User: How can a small helical binder cover a site where an exposed tryptophan and aliphatic side chains lie among charged and hydrogen-bonding groups? The target is an AAA ATPase AAA+ lid domain-containing protein from Pentapetalae, possibly a single domain of it.

Target sequence: MHSGRLDRKIEFPHPTKEAIAWILQIHSRKMNVHPDVNFEELGRSTDDFNGAQLKAVCAEVGMLALRRDASEENHEDFNEGIIQVQAKKKASLHYYA

Starting minibinder, 67 residues: SMAEVREVMRELEKDLSPATIRRLVASIRRAQREGDVRLARVLIDILRYLAEEQDSEEIYELLREVQ

Co-folded model of the target and the binder:
Amino acid sequence: MHSGRLDRKIEFPHPTKEAIAWILQIHSRKMNVHPDVNFEELGRSTDDFNGAQLKAVCAEVGMLALRRDASEENHEDFNEGIIQVQAKKKASLHYYA
Amino acid sequence: SMAEVREVMRELEKDLSPATIRRLVASIRRAQREGDVRLARVLIDILRYLAEEQDSEEIYELLREVQ
Repeated sequence: MHSGRLDRKIEFPHPTKEAIAWILQIHSRKMNVHPDVNFEELGRSTDDFNGAQLKAVCAEVGMLALRRDASEENHEDFNEGIIQVQAKKKASLHYYA
Repeated sequence: SMAEVREVMRELEKDLSPATIRRLVASIRRAQREGDVRLARVLIDILRYLAEEQDSEEIYELLREVQ
């Protein structure tokens, strides 16, 4: 009983690509998103991401748009955010090695 | 149905309040009753993400009830 909470929190299976597309949209709910953003394609690009990684992507996308002084997040911001989160994941594994 | 999925997404995009979370749970239970396994799985994945993202004991309990 007690270990069930820890298992659900730590060993969470990653969402389906359809759920990922909607999760990314949920995090963008108060930001202006350019119509060129294809969330279905982004879901396919992140089908191995867990929830923490998806949240990190949205944080990176917001920062990228802010740095370029944009009023809208575009598809390139999302692609770059995904790359940044992937790079951080690889760097963390190096430290553990 | 896709219409139901779009409505749930609109609510979640606007507000992550406990009331909106309970609407998501209600949609999961409806999909299960209708035998729409694929829709139920997608909605459960979203609920699980929200439980982890908010680290909410209440959402984890709701998740357990529908799995």

Advisor: It has to bury nonpolar surface without leaving polar groups unpaired. Initially, the binder's first helix lies against target Trp22, Gln25 and Ile26, while its third helix runs past target Thr16, Ala19, Ile23, His27 and Lys55. Every structure and binding effect here is a computational judgment of a modelled interface, not a measurement. Each candidate is compared with the parent sequence, meaning the best design so far.

User: Should Glu13Ile with Arg38His be avoided?

Advisor: No, the pair greatly boosts predicted binding. Ile13 keeps the glutamate's contacts with target Gln25 and Ile26 and adds Trp22 and Arg29, plausibly covering this nonpolar patch better. His38 hydrogen-bonds to target Glu18, where arginine has no steady partner. Either mutation could drive the gain, and both enter the parent sequence.

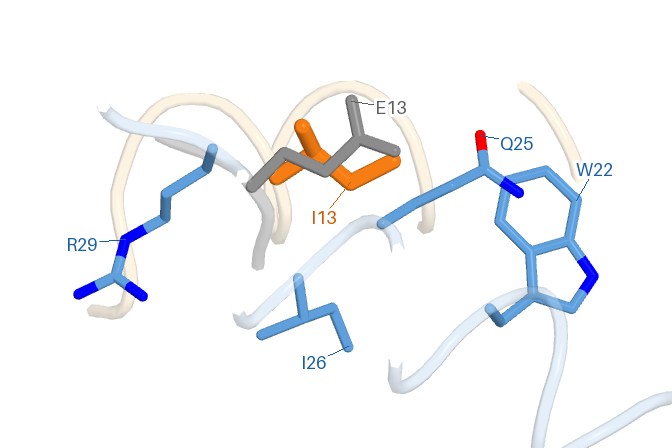
Glu13Ile, with the old side chain gray and the new one orange, beside target Trp22, Gln25, Ile26 and Arg29 in blue. Dashes in these pictures mark polar contacts in a single prediction; only those that persist from model to model count as bonds in the text.

User: Predict the consequence of Val42Lys and Ile46Met for target engagement.

Advisor: Probably much weaker engagement, so neither is kept. In the parent sequence, Val42 rests against target Glu18 and Ala19, and Ile46 against Ala19 and Trp22. Longer side chains may not fit so close to that helix, but the candidate has no reliable bound model to confirm this.

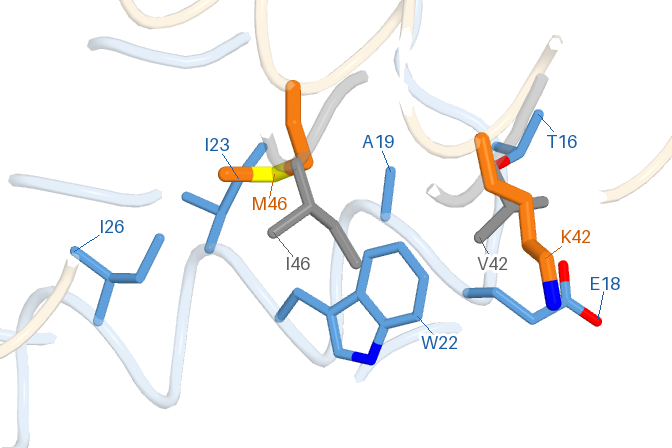
Val42Lys and Ile46Met with target Glu18, Ala19 and Trp22.

User: With Ile13Leu, Asp45Arg, Tyr49Phe and Glu52Leu, would the binder hold on more firmly?

Advisor: No, far less firmly by prediction, and the parent sequence stands. Its Asp45 hydrogen-bonds to target Thr16, including the backbone, and its Tyr49 to target His27. Arginine cannot replace aspartate as an acceptor, and phenylalanine lacks the hydroxyl. Those are plausible costs, but the candidate's placement is uncertain and no mutation is isolated.

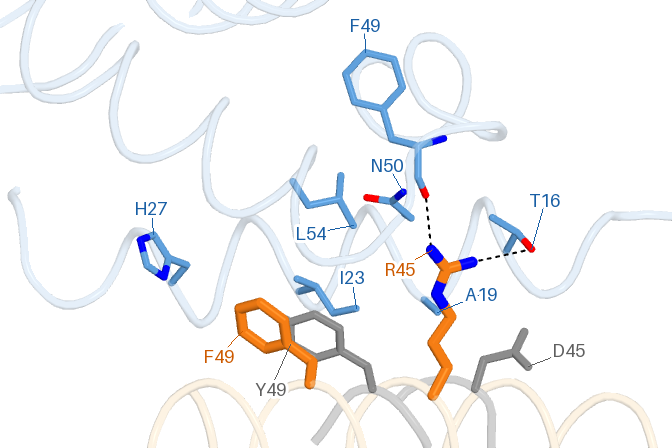
Asp45Arg and Tyr49Phe with target Thr16, Ala19, Ile23 and His27.

User: I'm deciding whether to order the candidate with Ile13Leu, Leu16Ile, Asp45Leu and Ile46Met. Does it bind better or worse than the parent sequence?

Advisor: Much worse, according to the prediction, so it is set aside. Leucine at binder position 45 cannot make aspartate's hydrogen bonds to target Thr16. The other mutations reshape side chains touching target Trp22 or Arg29. Without a dependable model of the complex, the cause stays open.

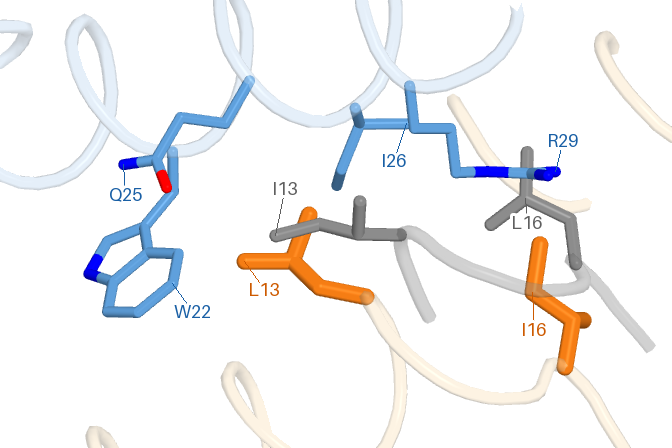
Ile13Leu and Leu16Ile with target Trp22, Gln25, Ile26 and Arg29.

User: How would binding shift if the binder took on Asp15Glu, Leu16Pro, Ile46Val and Glu53Asp?

Advisor: It would probably strengthen, and all four are carried forward. Asp53 trades contact with target His27 for a salt bridge to Lys55, which binder Tyr49 now also touches. Pro16 keeps the loop against target Arg29, the smaller Val46 retains target Ala19 but loses Trp22, and Glu15 has no steady partner. The charge pairing may help, though its share is unknown.

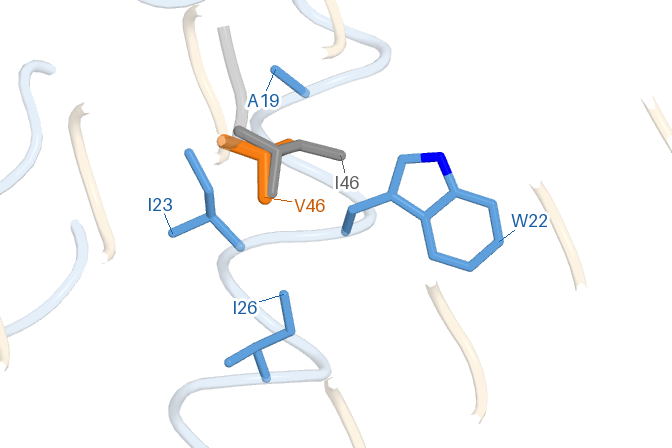
Ile46Val with target Ala19, Trp22, Ile23 and Ile26.

User: Should I steer clear of His38Tyr with Arg41Thr?

Advisor: Yes, predicted binding drops sharply, so the pair is dropped. Tyr38 still touches target Glu18 but lacks histidine's hydrogen bond, and the short Thr41 only grazes target Thr16, which arginine lies against. Together they seem to loosen this end of the binder's third helix.

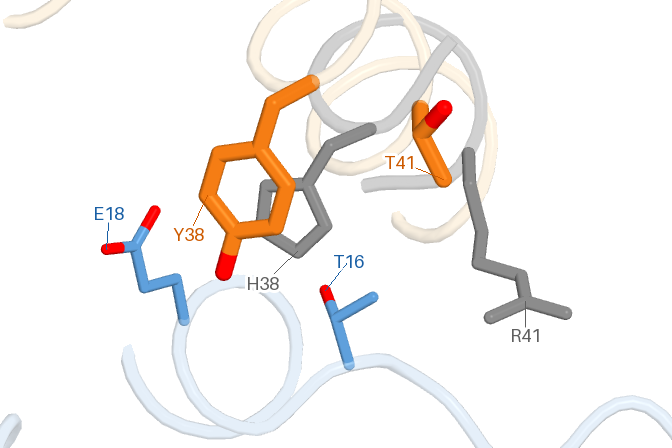
His38Tyr and Arg41Thr with target Thr16 and Glu18.

User: What do you predict for engagement with Leu12Phe and Tyr49Trp?

Advisor: Probably a large loss, leaving the parent sequence unchanged. Phe12 meets target Ile26 as leucine does. Trp49 keeps a hydrogen bond to target His27 and gains Ile26, but neither it nor binder Asp53 now nestles against target Lys55. The bulkier rings may fit poorly, although these modest contact changes hardly explain the size of the drop.

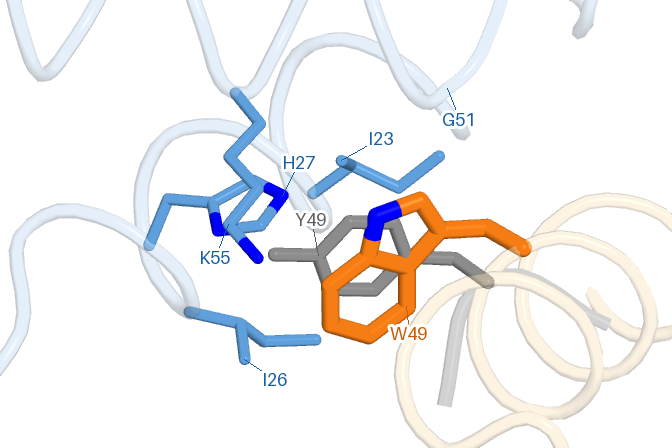
Tyr49Trp with target Ile23, Ile26, His27 and Lys55.

User: Would Ile13Tyr and Tyr49Glu give a firmer hold?

Advisor: No, the expected hold is far weaker, and neither is retained. Tyr13 leaves target Trp22 and Ile26, touching Gln25 and Arg29. Glu49 still hydrogen-bonds to target His27, but loses Lys55 and places a charge against nonpolar Ile23. Keeping that hydrogen bond apparently cannot make up for poorer hydrophobic cover.

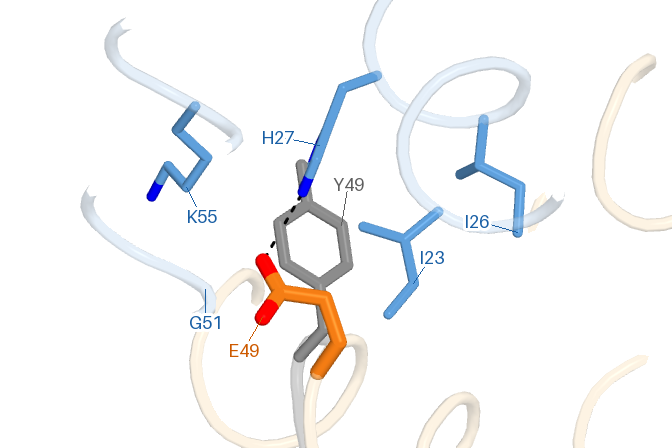
Tyr49Glu with target Ile23, His27, Gly51 and Lys55.

User: Suppose I order Lys14Arg with Val42Thr. Is that better or worse than the parent sequence?

Advisor: Better; modelled binding improves, and both are adopted. Arg14 makes a backbone hydrogen bond with target Arg29, which lysine only brushes. Thr42, about the size of valine, stays against target Glu18 and Ala19 and adds a hydrogen bond to Thr16. Nearby, binder His38 replaces Arg41 against that threonine, and binder Asp45 keeps only its bond to the threonine's backbone. Either mutation may account for the gain.

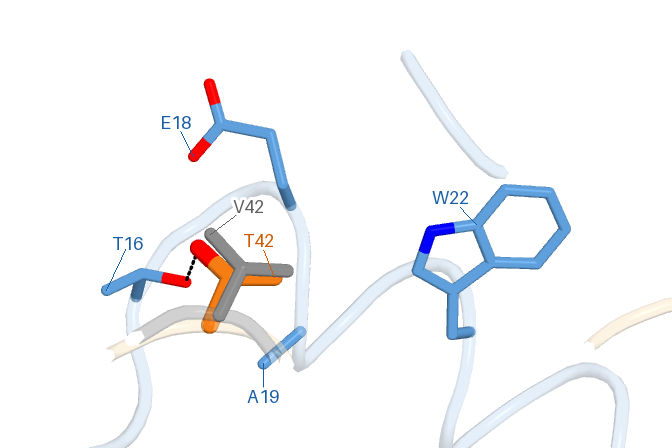
Val42Thr with target Thr16, Glu18, Ala19 and Trp22.

User: How would binding respond to Glu15Gln and Leu50Ile?

Advisor: It would likely weaken, so the parent sequence stays. Binder positions 15 and 50 lose their faint contacts with target Arg29 and Ile26, respectively, and binder Tyr49 also comes off Ile26. Isoleucine's branching near the backbone might disturb the neighbouring tyrosine, but this pair cannot establish that.

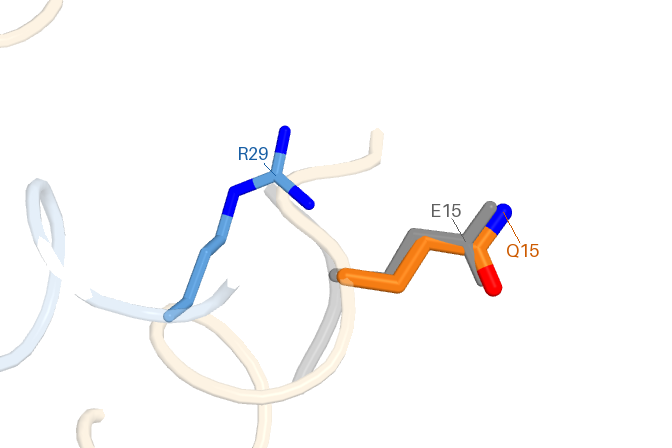
Glu15Gln with target Arg29.

User: Is the combination of Arg6Leu, Arg14Gln, Glu52Thr and Gln67Glu one to avoid?

Advisor: Yes, computed binding falls steeply, and none is kept. Leu6 gains closer contact with target Trp22, but Gln14 loses the backbone hydrogen bond with target Arg29, and binder Tyr49 leaves target Ile26. Binder position 52 remains marginal and position 67 has no steady contact. The losses may outweigh the new packing, with no single culprit evident.

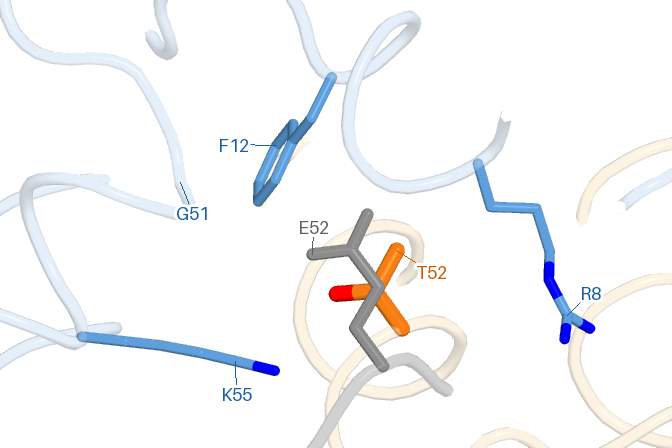
Glu52Thr with target Phe12, Gly51 and Lys55.

User: Predict what Glu15Asn alone does to engagement.

Advisor: Probably no real change, so Glu15 stays. Both side chains merely skim target Arg29, suggesting that the negative charge at this loop position contributes little.

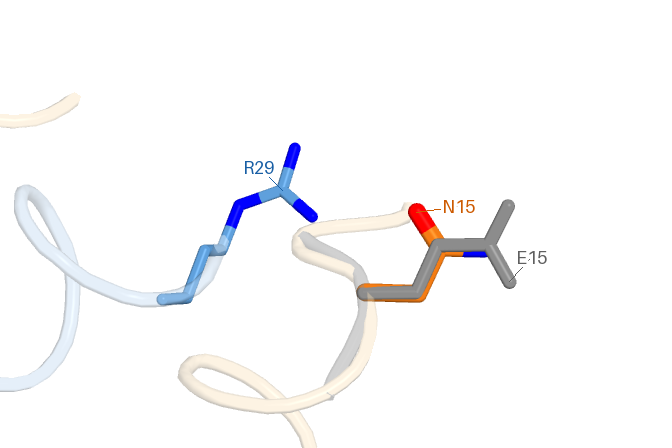
Glu15Asn with target Arg29, the old binder laid onto the new pose.

User: Would the binder grip more firmly with Arg41Ala, Asp45Phe, Tyr49Gln and Glu52Ala?

Advisor: No, its predicted grip is much looser, and the candidate is discarded. Phe45 loses aspartate's hydrogen bond to the target Thr16 backbone, Gln49 retains only target Ile23, and neither alanine makes steady contact. The whole binder shifts, taking its Leu12 and Ile13 off target Ile26. This suggests that the replaced residues collectively help position both helices.

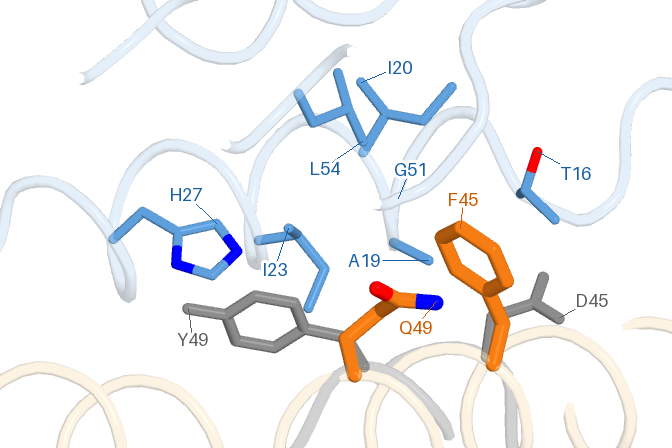
Asp45Phe and Tyr49Gln with target Thr16, Ala19, Ile23 and His27.

User: I'm considering ordering Met9Arg. Does it bind better or worse?

Advisor: Better; predicted binding improves, and Arg9 joins the parent sequence. Like methionine, it lies against target Trp22, but it also hydrogen-bonds to target Gln25 and forms a salt bridge with Glu40. Binder Val5 and Leu12 now meet that tryptophan as Ile13 leaves it. This mutation earns the credit alone, probably because arginine can cover the ring while reaching polar partners beside it.

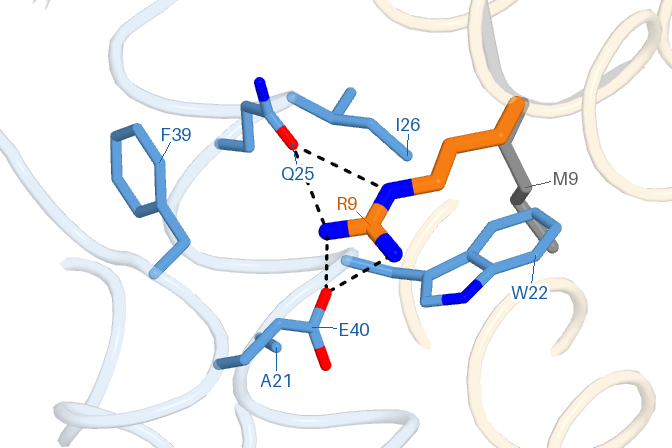
Met9Arg with target Trp22, Gln25 and Glu40.

User: Which way would binding move with Arg9Tyr and Asp45Ser?

Advisor: It would likely weaken greatly, so Arg9 and Asp45 remain. Tyr9 preserves contact with target Trp22 and the bond to Gln25, but cannot form the Glu40 salt bridge. Ser45 still touches target Pro15, yet loses Ala19 and the Thr16 backbone bond, perhaps because it is too short. Either loss could matter.

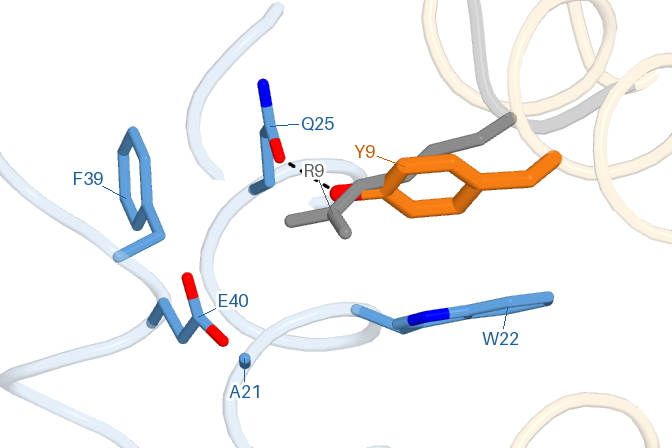
Arg9Tyr with target Trp22, Gln25 and Glu40.

User: Should Glu15Gln with Glu52Asp be avoided?

Advisor: Not necessarily; the pair is predicted to be neutral, and the parent sequence is retained. Gln15 stays at the fringe of target Arg29. Asp52 replaces glancing contacts with salt bridges to target Arg5 and Lys55, without evident benefit, perhaps because water competes for these charges. The tolerance of Gln15 here also hints that Leu50Ile is the costlier half of their earlier pairing.

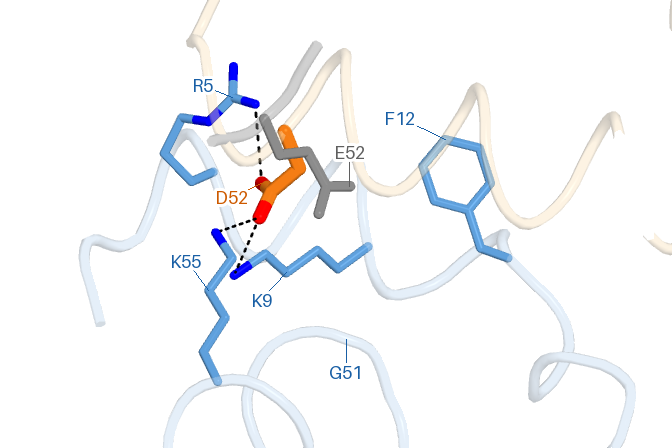
Glu52Asp with target Arg5, Phe12, Gly51 and Lys55.

User: Which design comes out best overall?

Advisor: The one carrying Met9Arg, Glu13Ile, Lys14Arg, Asp15Glu, Leu16Pro, Arg38His, Val42Thr, Ile46Val and Glu53Asp. Its interface is confidently modelled, and its predicted binding is far better than the starting design's.

Its sequence: SMAEVREVRRELIREPSPATIRRLVASIRRAQREGDVHLARTLIDVLRYLAEDQDSEEIYELLREVQ

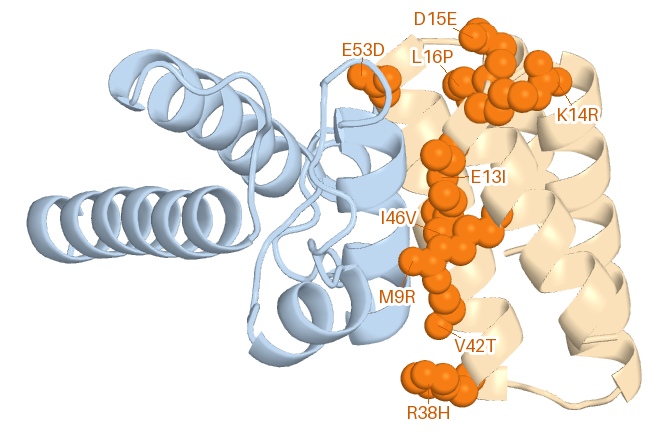
The whole final complex, with the target pale blue, the binder pale orange and side chains that differ from the start as orange spheres.

User: What does this target want from a binder?

Advisor: The predictions favor nonpolar cover bordered by well-placed polar partners. On the binder's first helix, that means aliphatic Val5, Leu12 and Ile13 around target Trp22, Gln25 and Ile26, plus a long, positive Arg9 reaching target Glu40.

On the third helix, they favor His38 hydrogen-bonding to target Glu18, compact Thr42 and Val46 against target Ala19, and Asp45 accepting a hydrogen bond from the target Thr16 backbone. Binder Tyr49 supplies a ring for target Ile23 and Ile26 and a hydroxyl for His27, while an acidic residue at binder position 53 pairs with target Lys55. Binder position 15 appears tolerant.

They disfavor candidates that replace Asp45 or Tyr49, put long side chains at positions 42 and 46, or shorten Arg41. Those warnings come from combined mutations, so each is an inference, and an added salt bridge does not always improve predicted binding.